# Fitting a Small Protein to an Acidic, Greasy Groove

The target is the type VII toxin-antitoxin system MntA family adenylyltransferase antitoxin from Desulfallas sp. Bu1-1. Its site poses a mixed chemical problem. The target's L64, I65, M68 and L86 offer nonpolar surface, while E69, E71, D73, D81 and D90 surround it with negative charge. A binder must cover the first without leaving the second unanswered. Here a three-helix minibinder takes up the problem, one step at a time, each step starting from the best design so far, the template. Every structure and every binding outcome comes from a structure prediction model's own judgement of the interface; nothing was measured.

Target sequence: MARTAHTPGLINIEPFIPALLKYFANNNDITAAYLYGSYGTGAQTPLSDVDLGILLTQGVKRTLIKQMEIESDIAGICRNDDINVLILNDGPVLLQFKVISTGRLLYERDPHTVNNFQEIFYPRSIF

Starting binder, the first template: MDYRDFYTMQQLIENAPSPEAALYKVRFLDELRAGMSPADQRRYRRRFDKYRRRLLDLAAAFQ

Computed backbone of the complex, before any changes:
Amino acid sequence: MARTAHTPGLINIEPFIPALLKYFANNNDITAAYLYGSYGTGAQTPLSDVDLGILLTQGVKRTLIKQMEIESDIAGICRNDDINVLILNDGPVLLQFKVISTGRLLYERDPHTVNNFQEIFYPRSIF
Amino acid sequence: MDYRDFYTMQQLIENAPSPEAALYKVRFLDELRAGMSPADQRRYRRRFDKYRRRLLDLAAAFQ
Repeated sequence: MARTAHTPGLINIEPFIPALLKYFANNNDITAAYLYGSYGTGAQTPLSDVDLGILLTQGVKRTLIKQMEIESDIAGICRNDDINVLILNDGPVLLQFKVISTGRLLYERDPHTVNNFQEIFYPRSIF
Repeated sequence: MDYRDFYTMQQLIENAPSPEAALYKVRFLDELRAGMSPADQRRYRRRFDKYRRRLLDLAAAFQ
């Protein structure tokens, strides 16, 4: 009998990442996605959510409805409701930096967009 | 401006500095849900239930 690679009760989204990447590529409102938080650092507990930081495409309205739409779609793909989506575009700055500096970049539509976003923080954040 | 334009679920939870504020935000969330189409209410039901539960848990934790 095969055993899981994870501690019982921990969320494992790795099998769903290919489907997530396809979802991101097909959703023009999303320009980048980061996996961060306790899942991204390997410090999960059974009560931990999986945290995703989403950078929306320029011009997309950043609303609670948009956040819930994306979160609902991702939770459906992963078959797990313990998914949290943070819309990165509007801060707060320290949380944006935490996602960039400790997170795993899952998806980028355009490398220039992600580089520009990160450069806003890079000169000050490394000191 | 519409309150839907100013909040994310994370901001809603993080900005509850008291049990009264958390319970007010539960009402805010209920009003937001009630203002949606029936289709959107079904689509987002699990999300709303999750965040509502977290706000109620937060309010209880101040006790």

## Step 1: Y7V, L32V, Y44K

**Problem.** In the binder, Y7 (the loop before helix 1) lightly meets the target's L64, L32 (helix 2) rests on L64, and Y44 (helix 3) covers M68 and E69. What happens when two become valine and the third lysine?

**Solution.** The variant is less likely to bind, by the model, so the template stays. No reliable placement emerges, and new contacts cannot be read. Perhaps the smaller V32 and the ring-free K44 cover the nonpolar surface less well, but the three replacements are not separated.

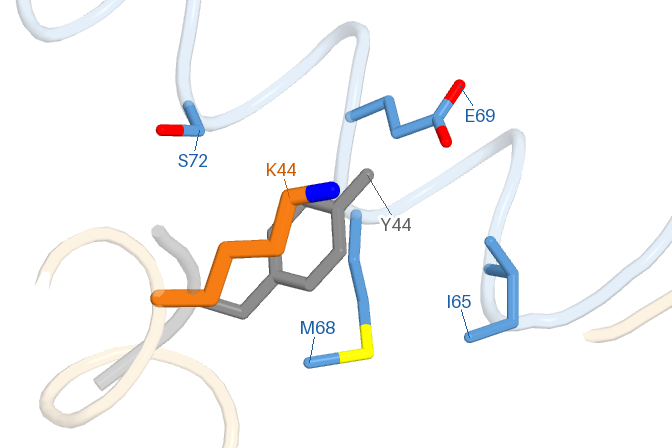
Close-up of Y44K, with the old side chain in gray, the new one in orange and the target's I65, M68, E69 and S72 in blue. Only one of the repeated predictions is pictured each time, with dashes for its possible hydrogen bonds; some don't hold up in repeat predictions, and the text doesn't count them.

## Step 2: Y44N, R46E

**Problem.** Y44 again starts on the target's M68 and E69, and its helix 3 neighbor R46 forms a salt bridge with the target's D81. Can asparagine and glutamate take over?

**Solution.** By the model, this pair is much less likely to bind, and the template is kept. The binder no longer has a dependable position on the target. A likely contributor is charge: E46 would bring a negative group towards the negative D81. N44 also gives up the aromatic ring, and the step cannot divide the blame.

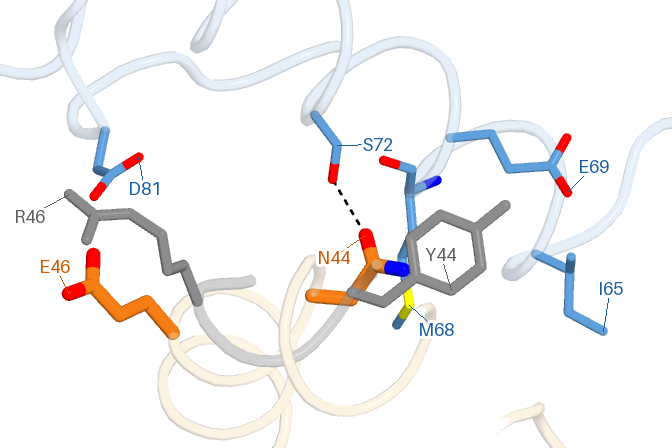
Close-up of Y44N and R46E, with the target's I65, M68, E69, S72 and D81.

## Step 3: Y51F

**Problem.** Y51, on helix 3, hydrogen-bonds to the target's E71 and N84 and lies against E71. Y51F removes only the hydroxyl group. Is that a loss or a gain?

**Solution.** The variant is more likely to bind, by the model, and becomes the new template. F51 now sits against the target's L64 and M68, a fitting place for a fully nonpolar ring, which probably outweighs the lost hydrogen bonds. Elsewhere, the binder's Q10 reaches L86, E14 reaches P92 and R47 reaches M68, while K50 loses its salt bridge with the target's D49.

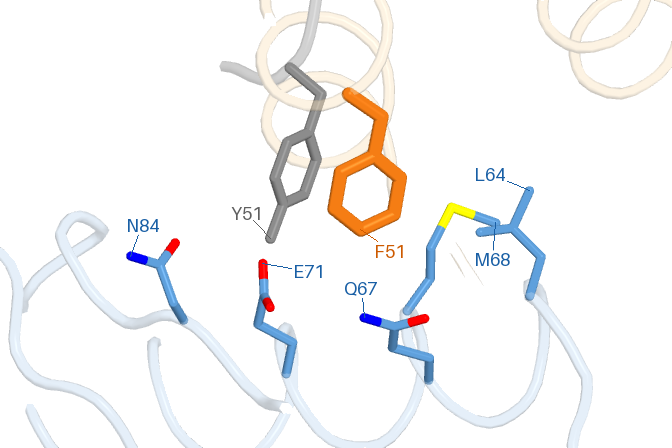
Close-up of Y51F, with the target's L64, Q67, M68, E71 and N84.

## Step 4: Y7A, Q10E

**Problem.** Y7 bonds to the target's L64 backbone to backbone, and Q10 (helix 1) rests on L86. How does the interface respond to Y7A with Q10E?

**Solution.** This pair is more likely to bind, by the model, and is carried forward. A7 keeps the backbone bond, which does not depend on the side chain. E10 stays on L86 and adds a hydrogen bond to the target's Q67, as its polar group allows. That bond may help, though neither replacement is tested alone.

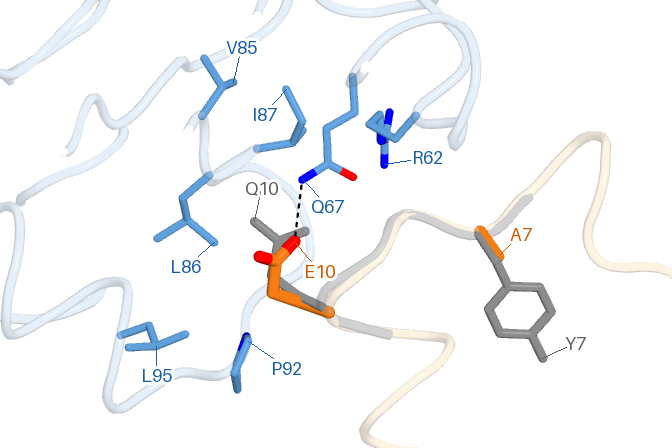
Close-up of Y7A and Q10E, with the target's R62, Q67, V85, L86, I87, P92 and L95.

## Step 5: E14R

**Problem.** E14, on helix 1, only brushes the target's P92, and the acidic D90 is close by. Does reversing the charge at this position help?

**Solution.** Alone in this template, E14R is much less likely to bind, by the model, and is not adopted. Yet the R14 side chain does hydrogen-bond to the backbone of the target's D90 and G91. The contacts therefore do not explain the result.

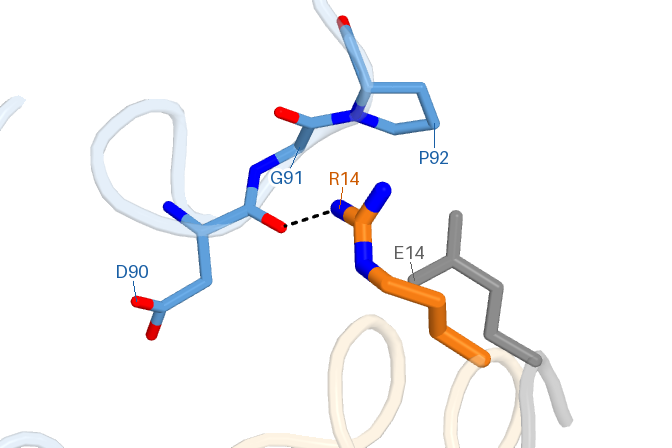
Close-up of E14R, with the target's D90, G91 and P92.

## Step 6: D5E, R47Q

**Problem.** D5, in the first loop, lies loosely near the target's K61 and T63. R47, on helix 3, does far more: it touches M68, E71 and S72, forms salt bridges with E71 and D81, and hydrogen-bonds to the backbone of D81 and I83. What does it cost to replace both?

**Solution.** Almost nothing: the variant is about as likely to bind, by the model, and the template stays. E5 remains a loose neighbor, now of R62 and T63. Q47 loses the salt bridges and backbone bonds but still covers M68, E71 and S72, which may be the part that matters.

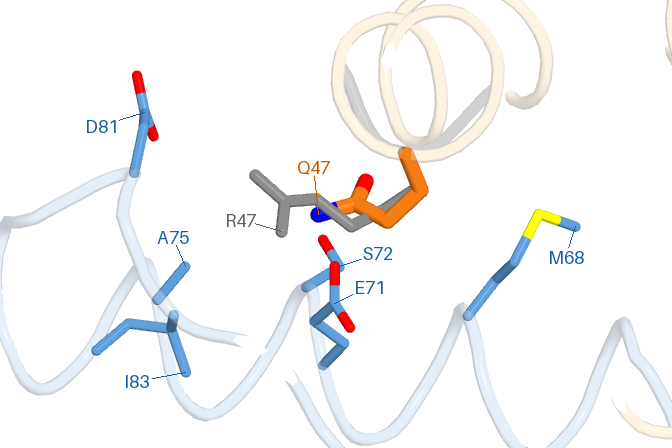
Close-up of R47Q, with the target's M68, E71, S72, A75, D81 and I83.

## Step 7: Q11R

**Problem.** Q11, on helix 1, sits loosely between the target's R62 and D90, one positive and one negative. Which neighbor decides the fate of an arginine here?

**Solution.** Q11R is much less likely to bind, by the model, so the template is unchanged. The pose is too uncertain to show new contacts. Repulsion from R62 is a possible reason, but D90 should attract the same charge, so the explanation is tentative.

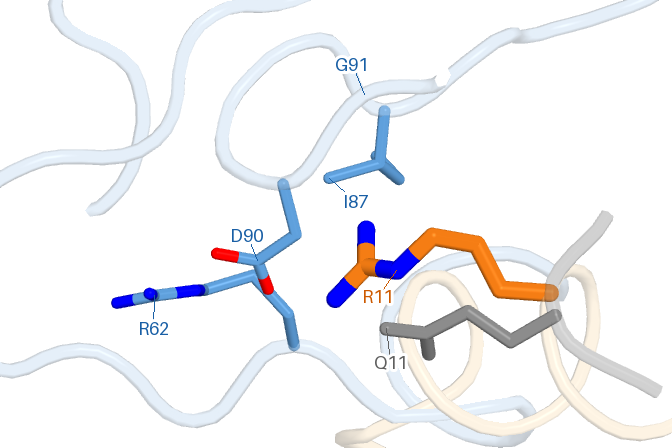
Close-up of Q11R, laid onto the earlier design's pose, with the target's R62, I87, D90 and G91.

## Step 8: R47Q

**Problem.** The template still has R47, with its salt bridges to the target's E71 and D81. What does R47Q do without D5E beside it?

**Solution.** The single replacement is about as likely to bind, by the model, and the template stays. Q47 again keeps M68, E71 and S72 and gives up the charged contacts. This isolates the point: at position 47, in this template, the charge seems to add little.

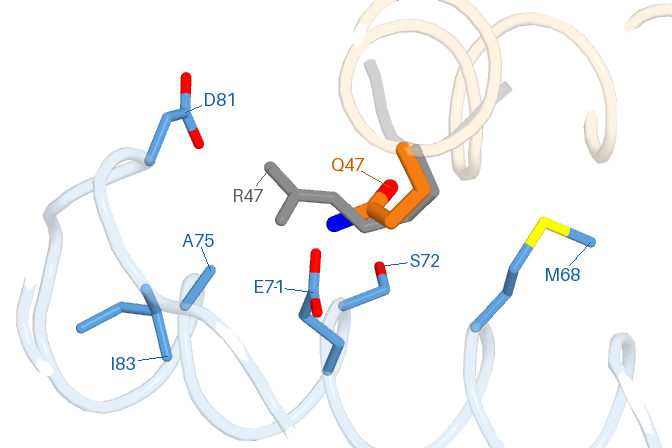
Close-up of R47Q on its own, with the target's M68, E71, S72, A75, D81 and I83.

## Step 9: E10F, R47K

**Problem.** E10 hydrogen-bonds to the target's Q67 and rests on L86. R47 has the contacts just described. Can phenylalanine and lysine serve in their places?

**Solution.** Together they are much less likely to bind, by the model, and the template is retained. The prediction gives no trustworthy pose. The F10 side chain cannot hydrogen-bond to Q67, and since R47Q alone costs little, E10F is the likelier source of trouble. R47K is not tested alone, however.

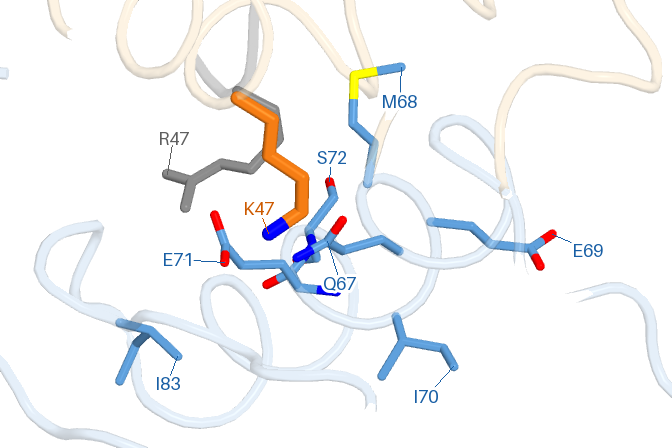
Close-up of R47K, laid onto the earlier design's pose, with the target's Q67, M68, E69, I70, E71, S72 and I83.

## Step 10: R43N, R46E

**Problem.** Two helix 3 arginines face target acids: R43 forms a salt bridge with D73, and R46 both touches and forms a salt bridge with D81. What follows when one turns neutral and the other negative?

**Solution.** By the model, the variant is much less likely to bind, and the template remains. Its placement is unresolved. Losing positive charge opposite acids, and adding a negative one near D81, is the probable reason. R46E has now failed to help in two different pairs, though never alone.

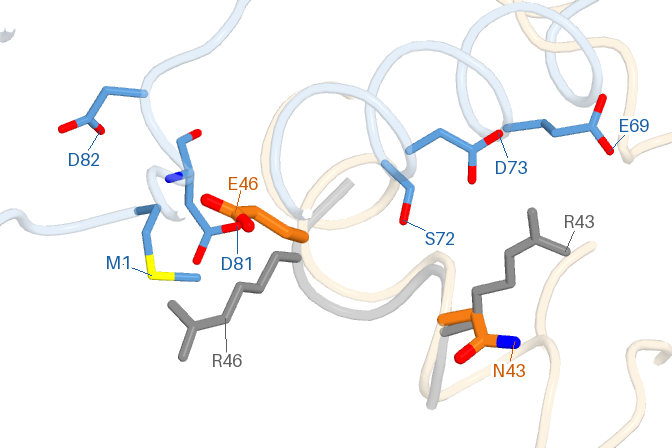
Close-up of R43N and R46E, laid onto the earlier design's pose, with the target's M1, E69, S72, D73, D81 and D82.

## Step 11: M36V, R46V, R47Q

**Problem.** M36, in the loop between helices 2 and 3, rests on the target's I65. R46 and R47 hold their contacts with the target's acids. What if all three are replaced, with valine, valine and glutamine?

**Solution.** The trio is more likely to bind, by the model, and becomes the template. V36 touches I65 only lightly, V46 stays against D81 without a salt bridge, and Q47 behaves as before. Elsewhere, the binder's L12 and F28 now reach L64, and A7 adds a backbone bond to R62. The extra nonpolar cover on L64 may help. R47Q alone did little, so the gain probably needs M36V, R46V or the combination.

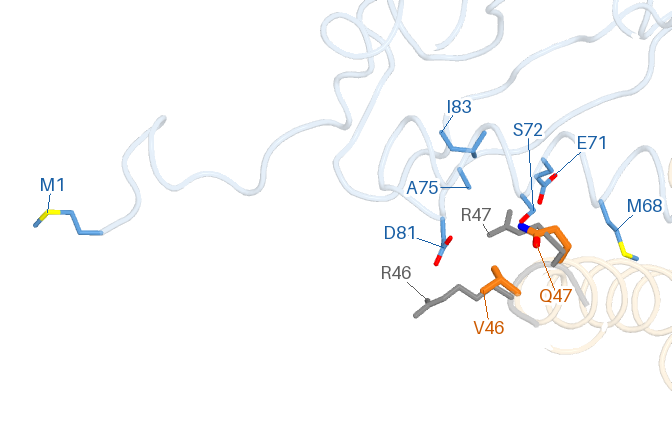
Close-up of R46V and R47Q, with the target's M1, M68, E71, S72, A75, D81 and I83.

## Step 12: D5E, F6G, E14R

**Problem.** D5 and F6, in the first loop, lie loosely along the target's R62 and T63, with D5 also near K61. E14 grazes P92. E14R returns here in a changed template and with two companions. Does it fare as it did alone?

**Solution.** It does not: this trio is more likely to bind, by the model, and is carried forward. The backbone of E5 bonds to K61, G6 stays a loose neighbor, and the R14 side chain bonds to the backbone of D90. Nearby, T8 hydrogen-bonds to D90, and E10 touches D90 and bonds to the backbone of I87. A positive R14 suits acidic D90, but step 5 shows that this alone is not enough. Whether the companions or the newer template make the difference is unresolved.

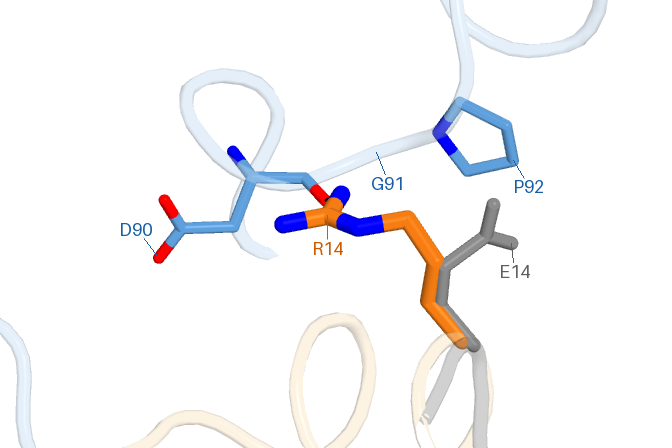
Close-up of E14R, with the target's D90, G91 and P92.

## Step 13: R4V, D40E, F62L

**Problem.** R4 and F62 lie in the terminal loops and D40 on helix 3, none with a steady target contact. Do replacements here matter?

**Solution.** The variant is about as likely to bind, by the model, and the template stays. The new residues make no steady contact either, which fits the flat result.

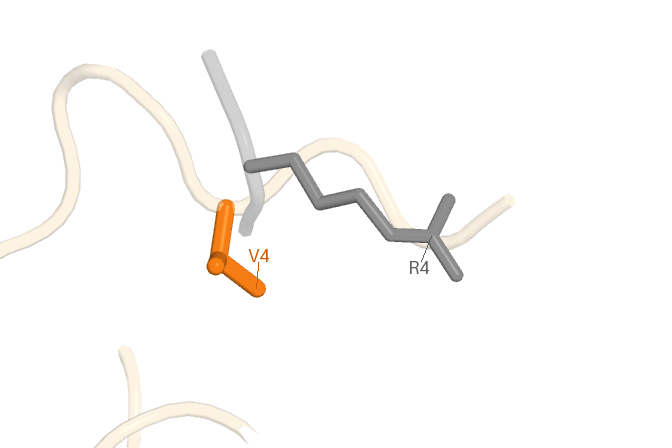
Close-up of R4V, where no target residue is close enough to be drawn.

## Step 14: E31A

**Problem.** E31, on helix 2, also lacks a steady target contact. What does removing its charge do?

**Solution.** Little changes: E31A is about as likely to bind, by the model, and is not carried forward. A31 is equally remote from the target.

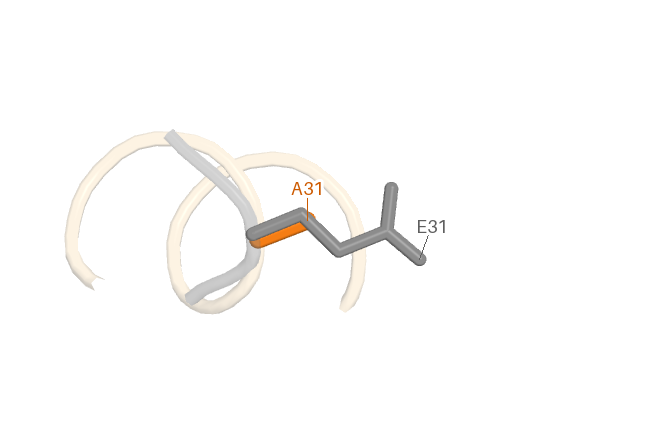
Close-up of E31A, where no target residue is close enough to be drawn.

## Step 15: M9I, K50H

**Problem.** M9, on helix 1, rests on the target's L64, and its backbone bonds to Q67. K50, on helix 3, forms a salt bridge with E71 and hydrogen-bonds to N84 and to the backbone of D81 and I83. Can isoleucine and histidine do these jobs?

**Solution.** The pair is less likely to bind, by the model, so the template holds. I9 keeps both of M9's contacts and adds Q67 to the surface it covers. H50 keeps only a hydrogen bond to E71. The shorter histidine, usually less charged than lysine, is the more likely cause, though the two are not separated.

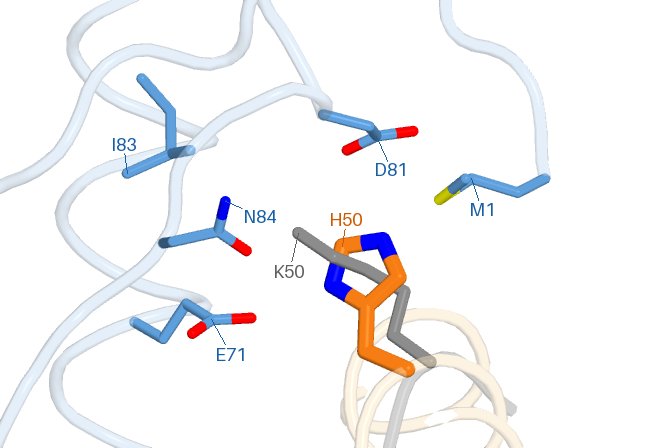
Close-up of K50H, with the target's M1, E71, D81, I83 and N84.

## Step 16: R43Y, F48H, F51M

**Problem.** On helix 3, R43 forms salt bridges with the target's E69 and D73, F48 rests on M68, and F51 covers L64, Q67 and M68. What remains after all three are replaced?

**Solution.** The variant is much less likely to bind, by the model, and the template is kept. No firm pose survives to supply contacts. It gives up a positive charge opposite two acids and two aromatic rings over nonpolar surface, a plausible reason, with the shares unknown.

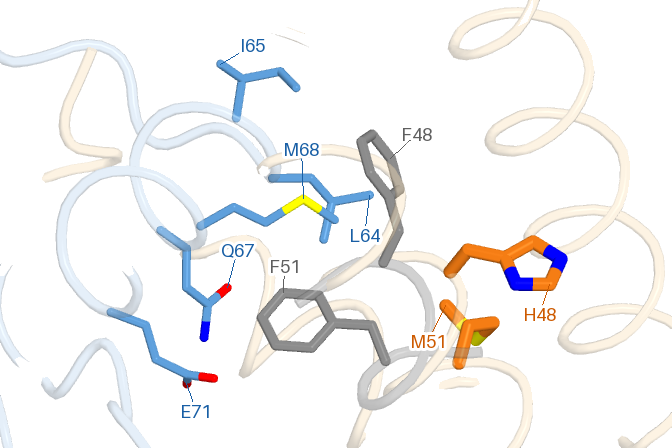
Close-up of F48H and F51M, laid onto the earlier design's pose, with the target's L64, I65, Q67, M68 and E71.

## The resulting design

The best design is the template set in step 12. It is far more likely to bind than the starting binder, by the model, and its interface is predicted with confidence.

Final binder: MDYREGATMEQLIRNAPSPEAALYKVRFLDELRAGVSPADQRRYRVQFDKFRRRLLDLAAAFQ

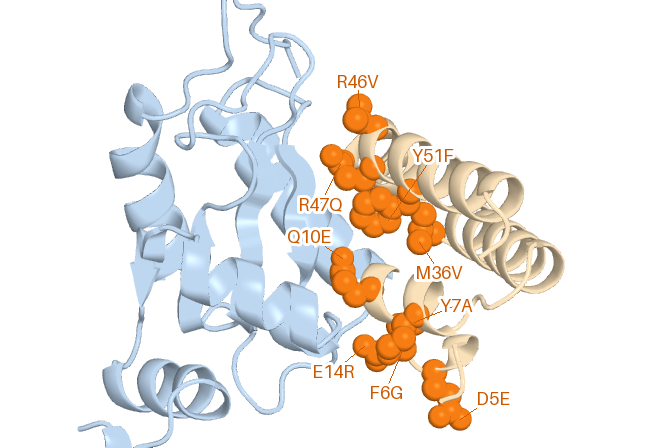
The whole final complex, with the target in pale blue, the binder in pale orange and the side chains that differ from the start as orange spheres.

## What this target wants from a binder

The predictions favor a nonpolar center. The binder's M9, L12, F28, L32 and F51 gather on the target's L64, while Y44, F48 and F51 cover M68. Position 51 has the clearest lesson: phenylalanine is preferred to tyrosine. Replacing Y44 with lysine or asparagine, or F48 with histidine, coincides with losses, but always alongside other changes.

Around that center, positive charge pays only in certain places. R43, facing E69 and D73, and K50, facing E71, D81 and N84, look worth keeping, although their replacements were never tested alone. Position 47 tolerates glutamine. Position 46 accepts valine within a favorable trio, whereas glutamate near D81 is best avoided.

On helix 1, glutamate suits position 10, phenylalanine there is suspect, and arginine at 11 is unfavorable. Arginine at 14 depends on context: harmful alone in an earlier template, but part of a later gain. The first loop needs little from its side chains, since its backbone makes much of the contact. Positions 4, 31, 40 and 62, away from the target, offer little to gain from the replacements tried.